# Designing a minibinder against a Flavobacterium DUF2383 protein

The target, a DUF2383 domain-containing protein from Flavobacterium: MNPEIAINVLNSFIIINNDRIERYKVASRDITNYSLKKAFENFQKTSQKCKMELSKEIIKLGGTPLQDKSSFNSVSKFWLAVKNNFIYKDIKKLISSCEINENEVMKTYYDTIYSNRDLLTDNQQLMLSEQYFSINTEHYEIKSFKDNFFISAV

The starting minibinder: DMEKEIEDYIKEFERLYKIAKDNGNDEAVDLAERGLSKLKEALEKFRSTDDEDKKEFLAKQAKEYFDFYLVYIKKALRR

Co-folded model of the target and the binder:
Amino acid sequence: MNPEIAINVLNSFIIINNDRIERYKVASRDITNYSLKKAFENFQKTSQKCKMELSKEIIKLGGTPLQDKSSFNSVSKFWLAVKNNFIYKDIKKLISSCEINENEVMKTYYDTIYSNRDLLTDNQQLMLSEQYFSINTEHYEIKSFKDNFFISAV
Amino acid sequence: DMEKEIEDYIKEFERLYKIAKDNGNDEAVDLAERGLSKLKEALEKFRSTDDEDKKEFLAKQAKEYFDFYLVYIKKALRR
Repeated sequence: MNPEIAINVLNSFIIINNDRIERYKVASRDITNYSLKKAFENFQKTSQKCKMELSKEIIKLGGTPLQDKSSFNSVSKFWLAVKNNFIYKDIKKLISSCEINENEVMKTYYDTIYSNRDLLTDNQQLMLSEQYFSINTEHYEIKSFKDNFFISAV
Repeated sequence: DMEKEIEDYIKEFERLYKIAKDNGNDEAVDLAERGLSKLKEALEKFRSTDDEDKKEFLAKQAKEYFDFYLVYIKKALRR
């Protein structure tokens, strides 16, 4: 087993979850729809749980978790979508941006697990796949909100 | 039919749980419990919605849980 490769892979997921937490934190501040706001808060909690699980495994491998590391460009681009929702009252564009970001998260989880399946332990693969399933469920919730807001009469 | 499929997945994991418990295989017991928790949650949500698209998603999700956990339960039982 090469722990440095596993540590690097697990830390890449910490960064993804940090970015996800920040995106939903920023988005939830300006949301008035209670169900959507609660969903965004729950998505933050899911990614916090994922980070805790990833951090514990990284520490067990002798690594240092990147707890505060985030992708500057990803968060900055999403902040513009949030500002547009505030200025133009365009909740549909905000939700569509969230859906796109969730697709990217899910694709990264799937591709990274698959590419590294021979380098990760069964427990590490199990942990990552359970995180993927949780995020996939929340991706479906975003799609459901998108459909509901397309029907909305304003 | 989709509901019966999820019920059948649960039934199979309950069978494997009993085998793991009888063998004193703590790893397989833990995996079966985790798989059962996910499948039972999916079934509860399936029964509580009238939305056919959501039912289809939950049935697909349950199949994915079943196929995924089954691999690891069987690996643990071979040890």

The site is a helical surface running from the target's Asp122 to Tyr140, with nonpolar Leu126 and Phe133 on either side of acidic Glu130. The binder meets it with its second and third helices. Residues numbered 122 or higher are the target's, and all lower numbers are the binder's.

All structures and binding effects here are computed, with no experimental measurements behind them. Each candidate is built from and compared with the reference, the best design so far, which begins as the starting sequence.

## The patch around Leu126 and Phe133

Phe68→Leu replaces a ring that rests against Leu126, Ser129 and Phe133. Predicted binding is about the same, so the reference stays. Leucine reaches those same residues, suggesting that the patch does not require an aromatic partner here.

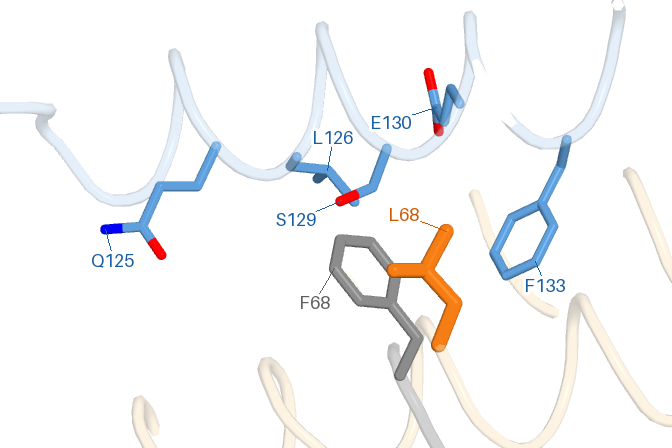
Phe68→Leu near Leu126, Ser129 and Phe133, with the old side chain gray, the new one orange and target residues blue. Throughout, dashed lines are the polar contacts of just the one model drawn; the discussion ignores those that don't recur across predictions.

Phe68→Ile puts a side chain that branches nearer the backbone in place of that ring. The predicted effect is neutral. Isoleucine keeps only the Phe133 contact, apparently at little cost.

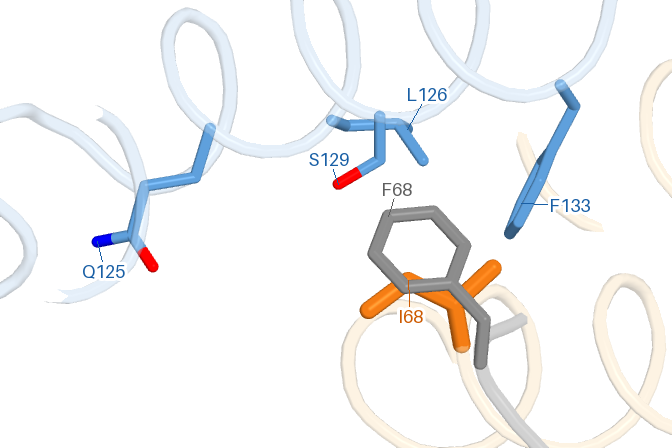
Phe68→Ile beside Leu126, Ser129 and Phe133.

Phe68→Met offers the same patch a flexible chain. This candidate also ties the reference in silico. Methionine preserves the ring's contacts, so several nonpolar shapes seem acceptable in this setting.

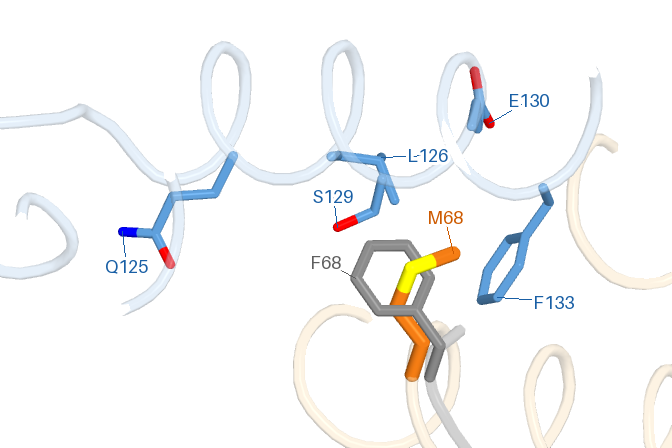
Phe68→Met beside Leu126, Ser129 and Phe133.

## Polar contacts along the site

Arg34→Leu, Phe57→Arg and Glu64→Val come together. Arg34 forms a salt bridge with Glu130, Phe57 lies against Tyr140, and Glu64 grazes Phe133 and Asn136. The candidate is expected to be a far weaker binder, and it finds no reliable placement on the target. Losing a charge pair or putting a charge into an aromatic contact could each be responsible.

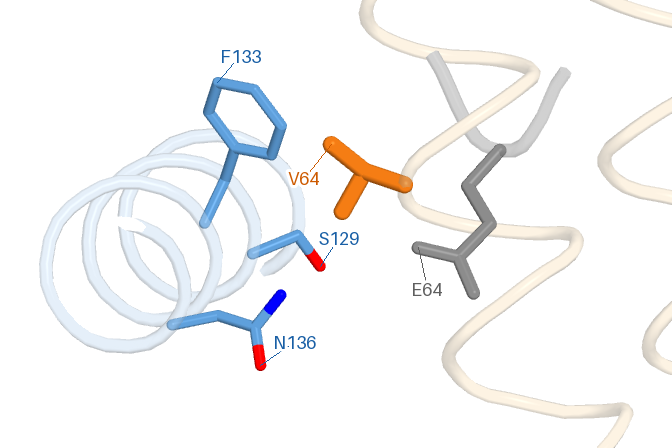
Glu64→Val near Ser129, Phe133 and Asn136.

Gln61→Met and Lys75→Gln alter a hydrogen-bond partner of Thr137 and a salt-bridge partner of Asp122. Predicted binding is much weaker, and the binder's position becomes uncertain. Methionine lacks the amide and glutamine lacks the charge, so the pair plausibly loosens both ends of the interface.

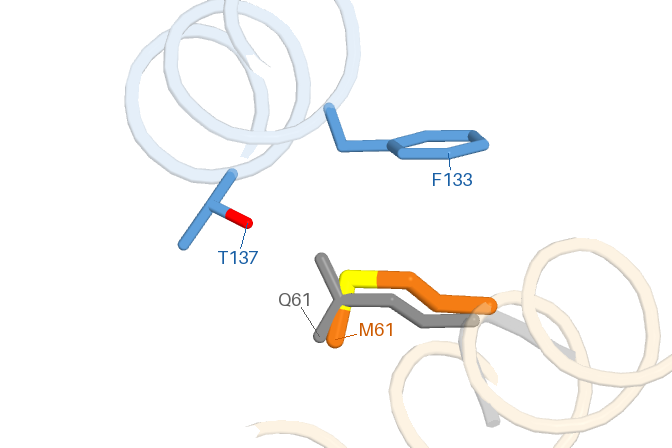
Gln61→Met near Phe133 and Thr137, with the variant laid onto the reference's pose.

Arg34→Leu with Arg79→Asp replaces the arginines paired with Glu130 and Asp122. This candidate badly underperforms in silico, again without a dependable pose. It removes positive charge facing an acidic surface, and Asp79 may also repel Asp122.

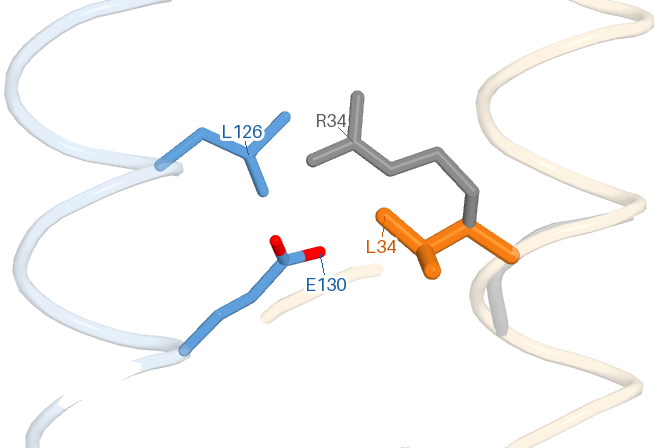
Arg34→Leu near Leu126 and Glu130, superimposed on the reference's pose.

## The flanks at Leu126 and Tyr140

Leu31→Val and Phe57→Ile shrink side chains that touch Leu126 and Tyr140, respectively. Predicted binding hardly changes, and the reference is kept. Val31 loses steady contact with the target, while Ile57 still meets Tyr140 and Gln61 joins it there, perhaps compensating.

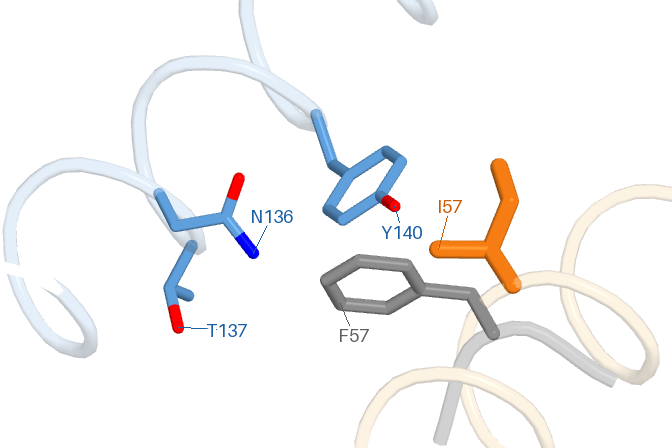
Phe57→Ile near Asn136, Thr137 and Tyr140.

Leu31→Tyr enlarges that neighbor of Leu126, while Asp53→Asn neutralizes a residue that brushes Tyr140. The candidate is predicted to bind better and becomes the reference. Both new residues keep their predecessors' contacts, and Lys75 now lies against Asp122 as well as pairing with its charge. A larger ring or less negative charge might help, but their contributions cannot be separated.

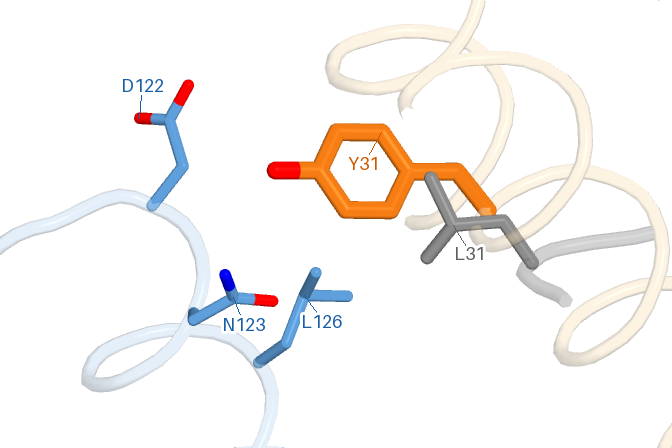
Leu31→Tyr beside Asp122, Asn123 and Leu126.

## Helix 2 and the acidic residues

Asp22→Ala, Tyr31→Phe and Arg34→Leu change a residue with no steady target contact, the ring on Leu126 and a partner of Glu130. The predicted effect is strongly negative, with no trustworthy pose. Every candidate carrying Leu34 has behaved this way, which casts suspicion on it, although it never appears alone.

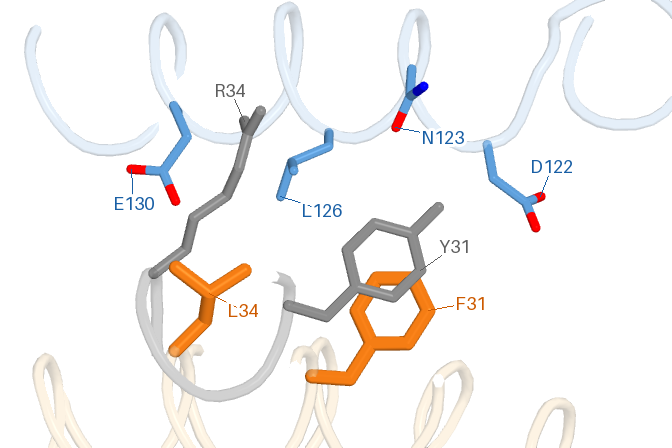
Tyr31→Phe and Arg34→Leu near Asp122, Asn123, Leu126 and Glu130.

In the candidate with Glu27→Asn, Tyr69→Leu and Arg79→Lys, the first two numbers fall on different helices and the third on the terminal loop. Glu27 sits near the like-charged Asp122, Tyr69 touches Leu126 and hydrogen-bonds to Glu130, and Arg79 pairs with Asp122. It is predicted to bind worse. Leu69 retains only Leu126, and neither Asn27 nor Lys79 holds a steady contact. The lost polar links probably outweigh both the relieved repulsion and the new contacts that Phe57 and Gln61 make from Phe133 to Thr137.

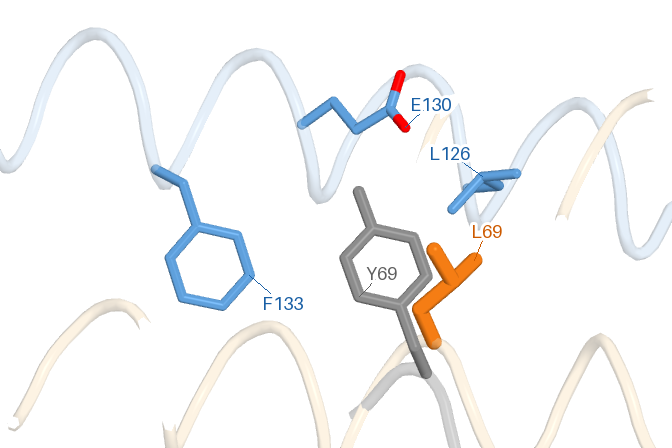
Tyr69→Leu near Leu126, Glu130 and Phe133.

Tyr31→Phe, Asn53→Tyr and Gln61→Asn affect the contact with Leu126, a glancing touch on Tyr140 and the hydrogen bond to Thr137. Predicted binding is far weaker. Phe31 extends its contacts to Asp122 and Asn123, and Tyr53 still only skims Tyr140. The shorter Asn61 hardly reaches Thr137, and Lys54 loses its backbone hydrogen bond to Tyr140, so a looser hold on that end is a plausible cause.

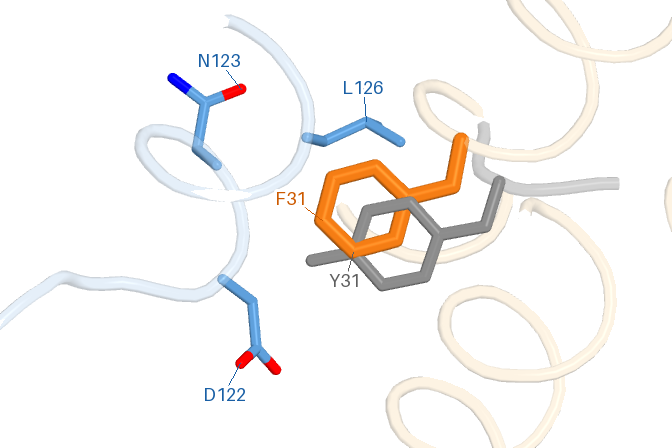
Tyr31→Phe beside Asp122, Asn123 and Leu126.

Arg34→Tyr and Glu64→Asn replace the arginine bridging to Glu130 and a marginal neighbor of Phe133 and Asn136. The result is expected to be a much weaker binder, and no convincing pose emerges. Tyrosine, like leucine, cannot supply arginine's charge, though Asn64 may share the blame.

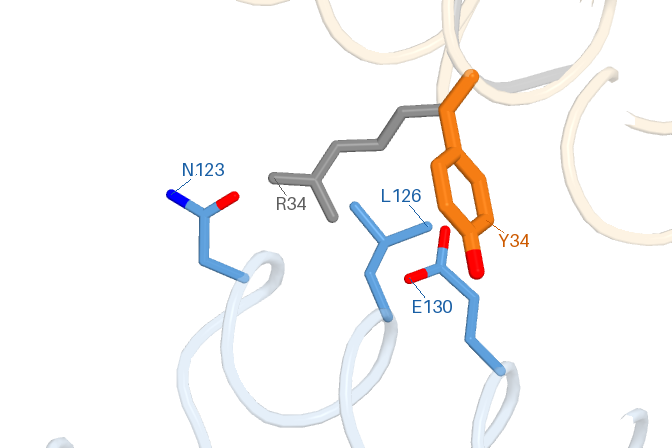
Arg34→Tyr near Asn123, Leu126 and Glu130, laid onto the reference's pose.

Glu27→Leu, Phe57→Tyr and Lys75→Gly change the acid near Asp122, the ring on Tyr140 and the lysine paired with Asp122. This combination underperforms by a wide margin in silico, leaving its placement unresolved. Glycine both removes a salt bridge and tends to destabilize helices, making it a likely, though unisolated, cause.

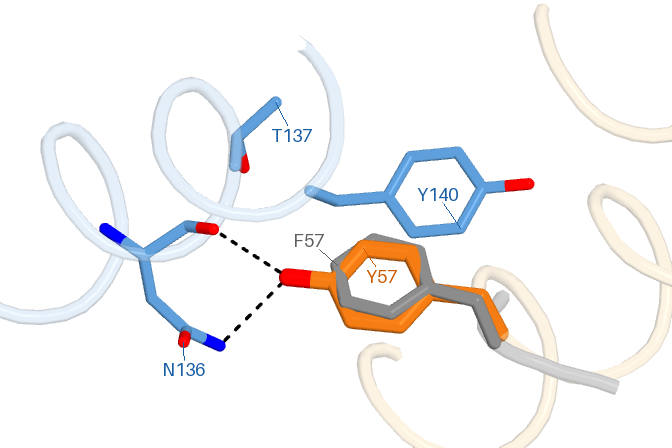
Phe57→Tyr near Asn136, Thr137 and Tyr140.

## The central patch and Asn123

Phe68→Leu now enters a reference carrying Tyr31 and Asn53, where the ring still touches Leu126, Ser129 and Phe133. The candidate is predicted to bind far better and becomes the reference. Leucine keeps those contacts, while Tyr31 gains a hydrogen bond to the backbone of Asn123, Arg34 gains one to the same residue, and Phe57 reaches Thr137. Lys75 packs less against Asp122 but keeps its salt bridge. The smaller side chain may let the helices settle differently. Since this replacement was neutral earlier, its value appears to depend on the surrounding sequence.

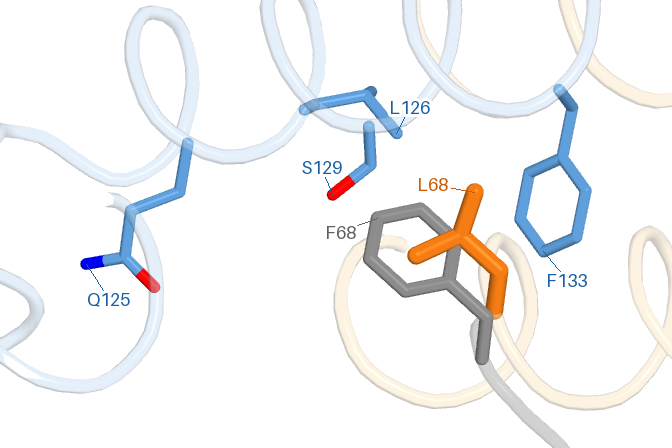
Phe68→Leu beside Gln125, Leu126, Ser129 and Phe133.

Asp30→Lys reverses the charge of a residue that only grazes Asn123. The predicted effect is large and negative. Lys30 has no steady target contact, and the hydrogen bonds from Tyr31 to Asn123 and from Tyr72 to Gln125 disappear. A positive charge one turn from Arg34 may disturb how helix 2 sits.

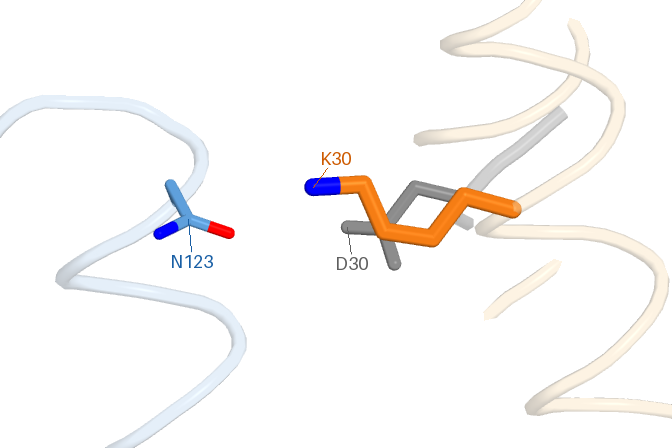
Asp30→Lys near Asn123.

## Glu130 and the edges of the site

Lys54→Tyr, Tyr65→Arg and Lys75→Arg span the interface. Lys54 makes a backbone hydrogen bond to Tyr140, Tyr65 rests on Phe133, and Lys75 pairs with Asp122. The candidate outperforms the reference in silico and takes its place. Tyr54 and Arg75 keep the old links and add packing against the same partners. Arg65 stays on Phe133 and forms a salt bridge with Glu130, while Arg34 gives up its own and Leu68 leaves Ser129. Arginine plausibly suits position 65 because its long stem can lie on a ring while its tip reaches an acid, but the gain belongs to the set.

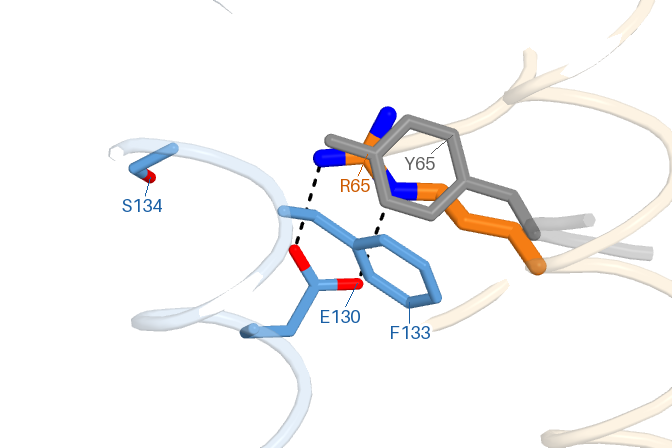
Tyr65→Arg near Glu130, Phe133 and Ser134.

Asp30→Leu puts a nonpolar residue at the glancing contact with Asn123. Predicted binding is essentially unchanged, and the reference stands. Leu30 touches just as lightly, and Arg34 loses its packing on Leu126. The acid seems dispensable here, suggesting that the earlier penalty came from adding lysine.

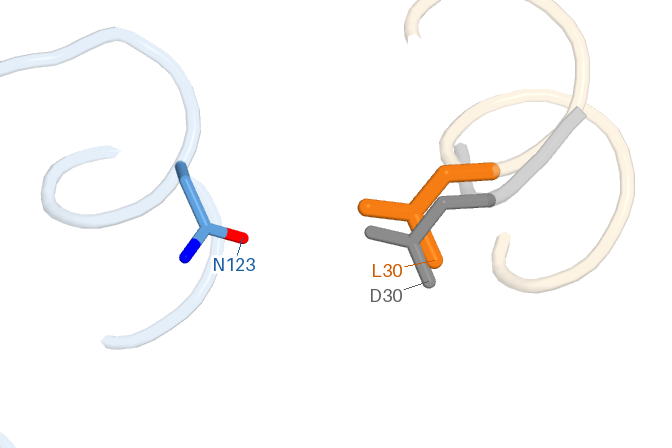
Asp30→Leu near Asn123.

Tyr54→Val trims a residue that lies against Tyr140 and makes a backbone hydrogen bond with it. The candidate is predicted to bind about equally well and is not carried forward. Valine keeps both interactions, and Asn53 adds a backbone hydrogen bond to Tyr140, so the large ring appears optional.

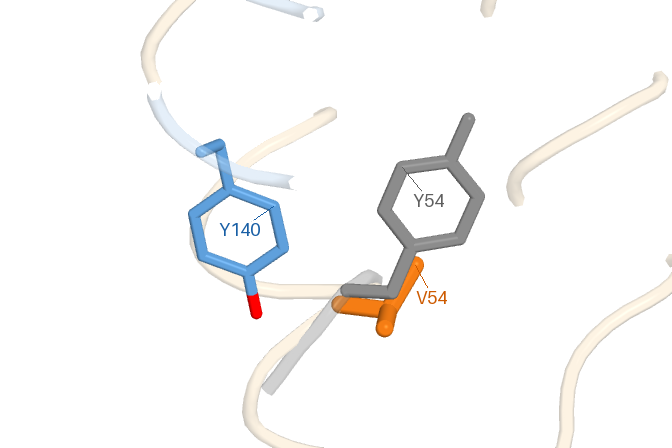
Tyr54→Val beside Tyr140.

## What the target wants

The best design carries Leu31→Tyr, Asp53→Asn, Lys54→Tyr, Tyr65→Arg, Phe68→Leu and Lys75→Arg. It has a confidently modelled interface and is expected to be a far stronger binder than the start.

Its sequence: DMEKEIEDYIKEFERLYKIAKDNGNDEAVDYAERGLSKLKEALEKFRSTDDENYKEFLAKQAKERFDLYLVYIKRALRR

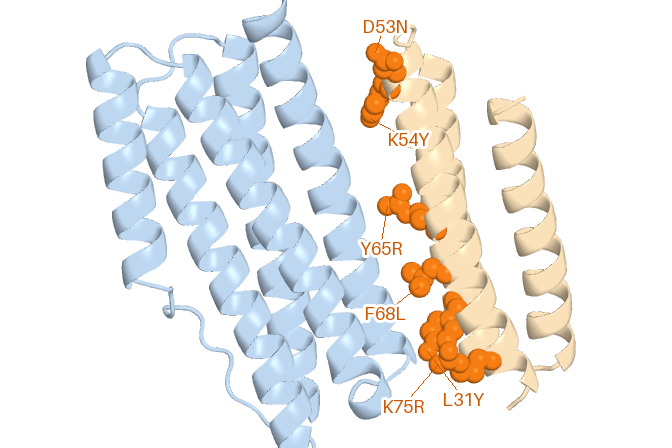
The final complex, with the target pale blue, the binder pale orange and side chains that differ from the start as orange spheres.

The predictions favor a nonpolar center framed by polar partners. Leu68 covers Leu126 and Phe133, and is preferred to phenylalanine once Tyr31 and Asn53 are present. Tyrosines at 31, 69 and 72 pack on Leu126 while hydrogen-bonding to Asn123, Glu130 and Gln125, respectively. Gln61 has the reach to bond with Asn136 and Thr137. Near Tyr140, nonpolar side chains suit position 57, and position 54 accepts a ring or valine.

The predictions also favor positive charge facing the target's acids, with Arg75 and Arg79 at Asp122 and Arg65 at Glu130, alongside Arg34 at Asn123. They argue against lysine at 30. On the less certain evidence of combined replacements, they also disfavor removing the charge at 34 or 75, placing an acid at 79, or losing the hydrogen bonds from 61 and 69.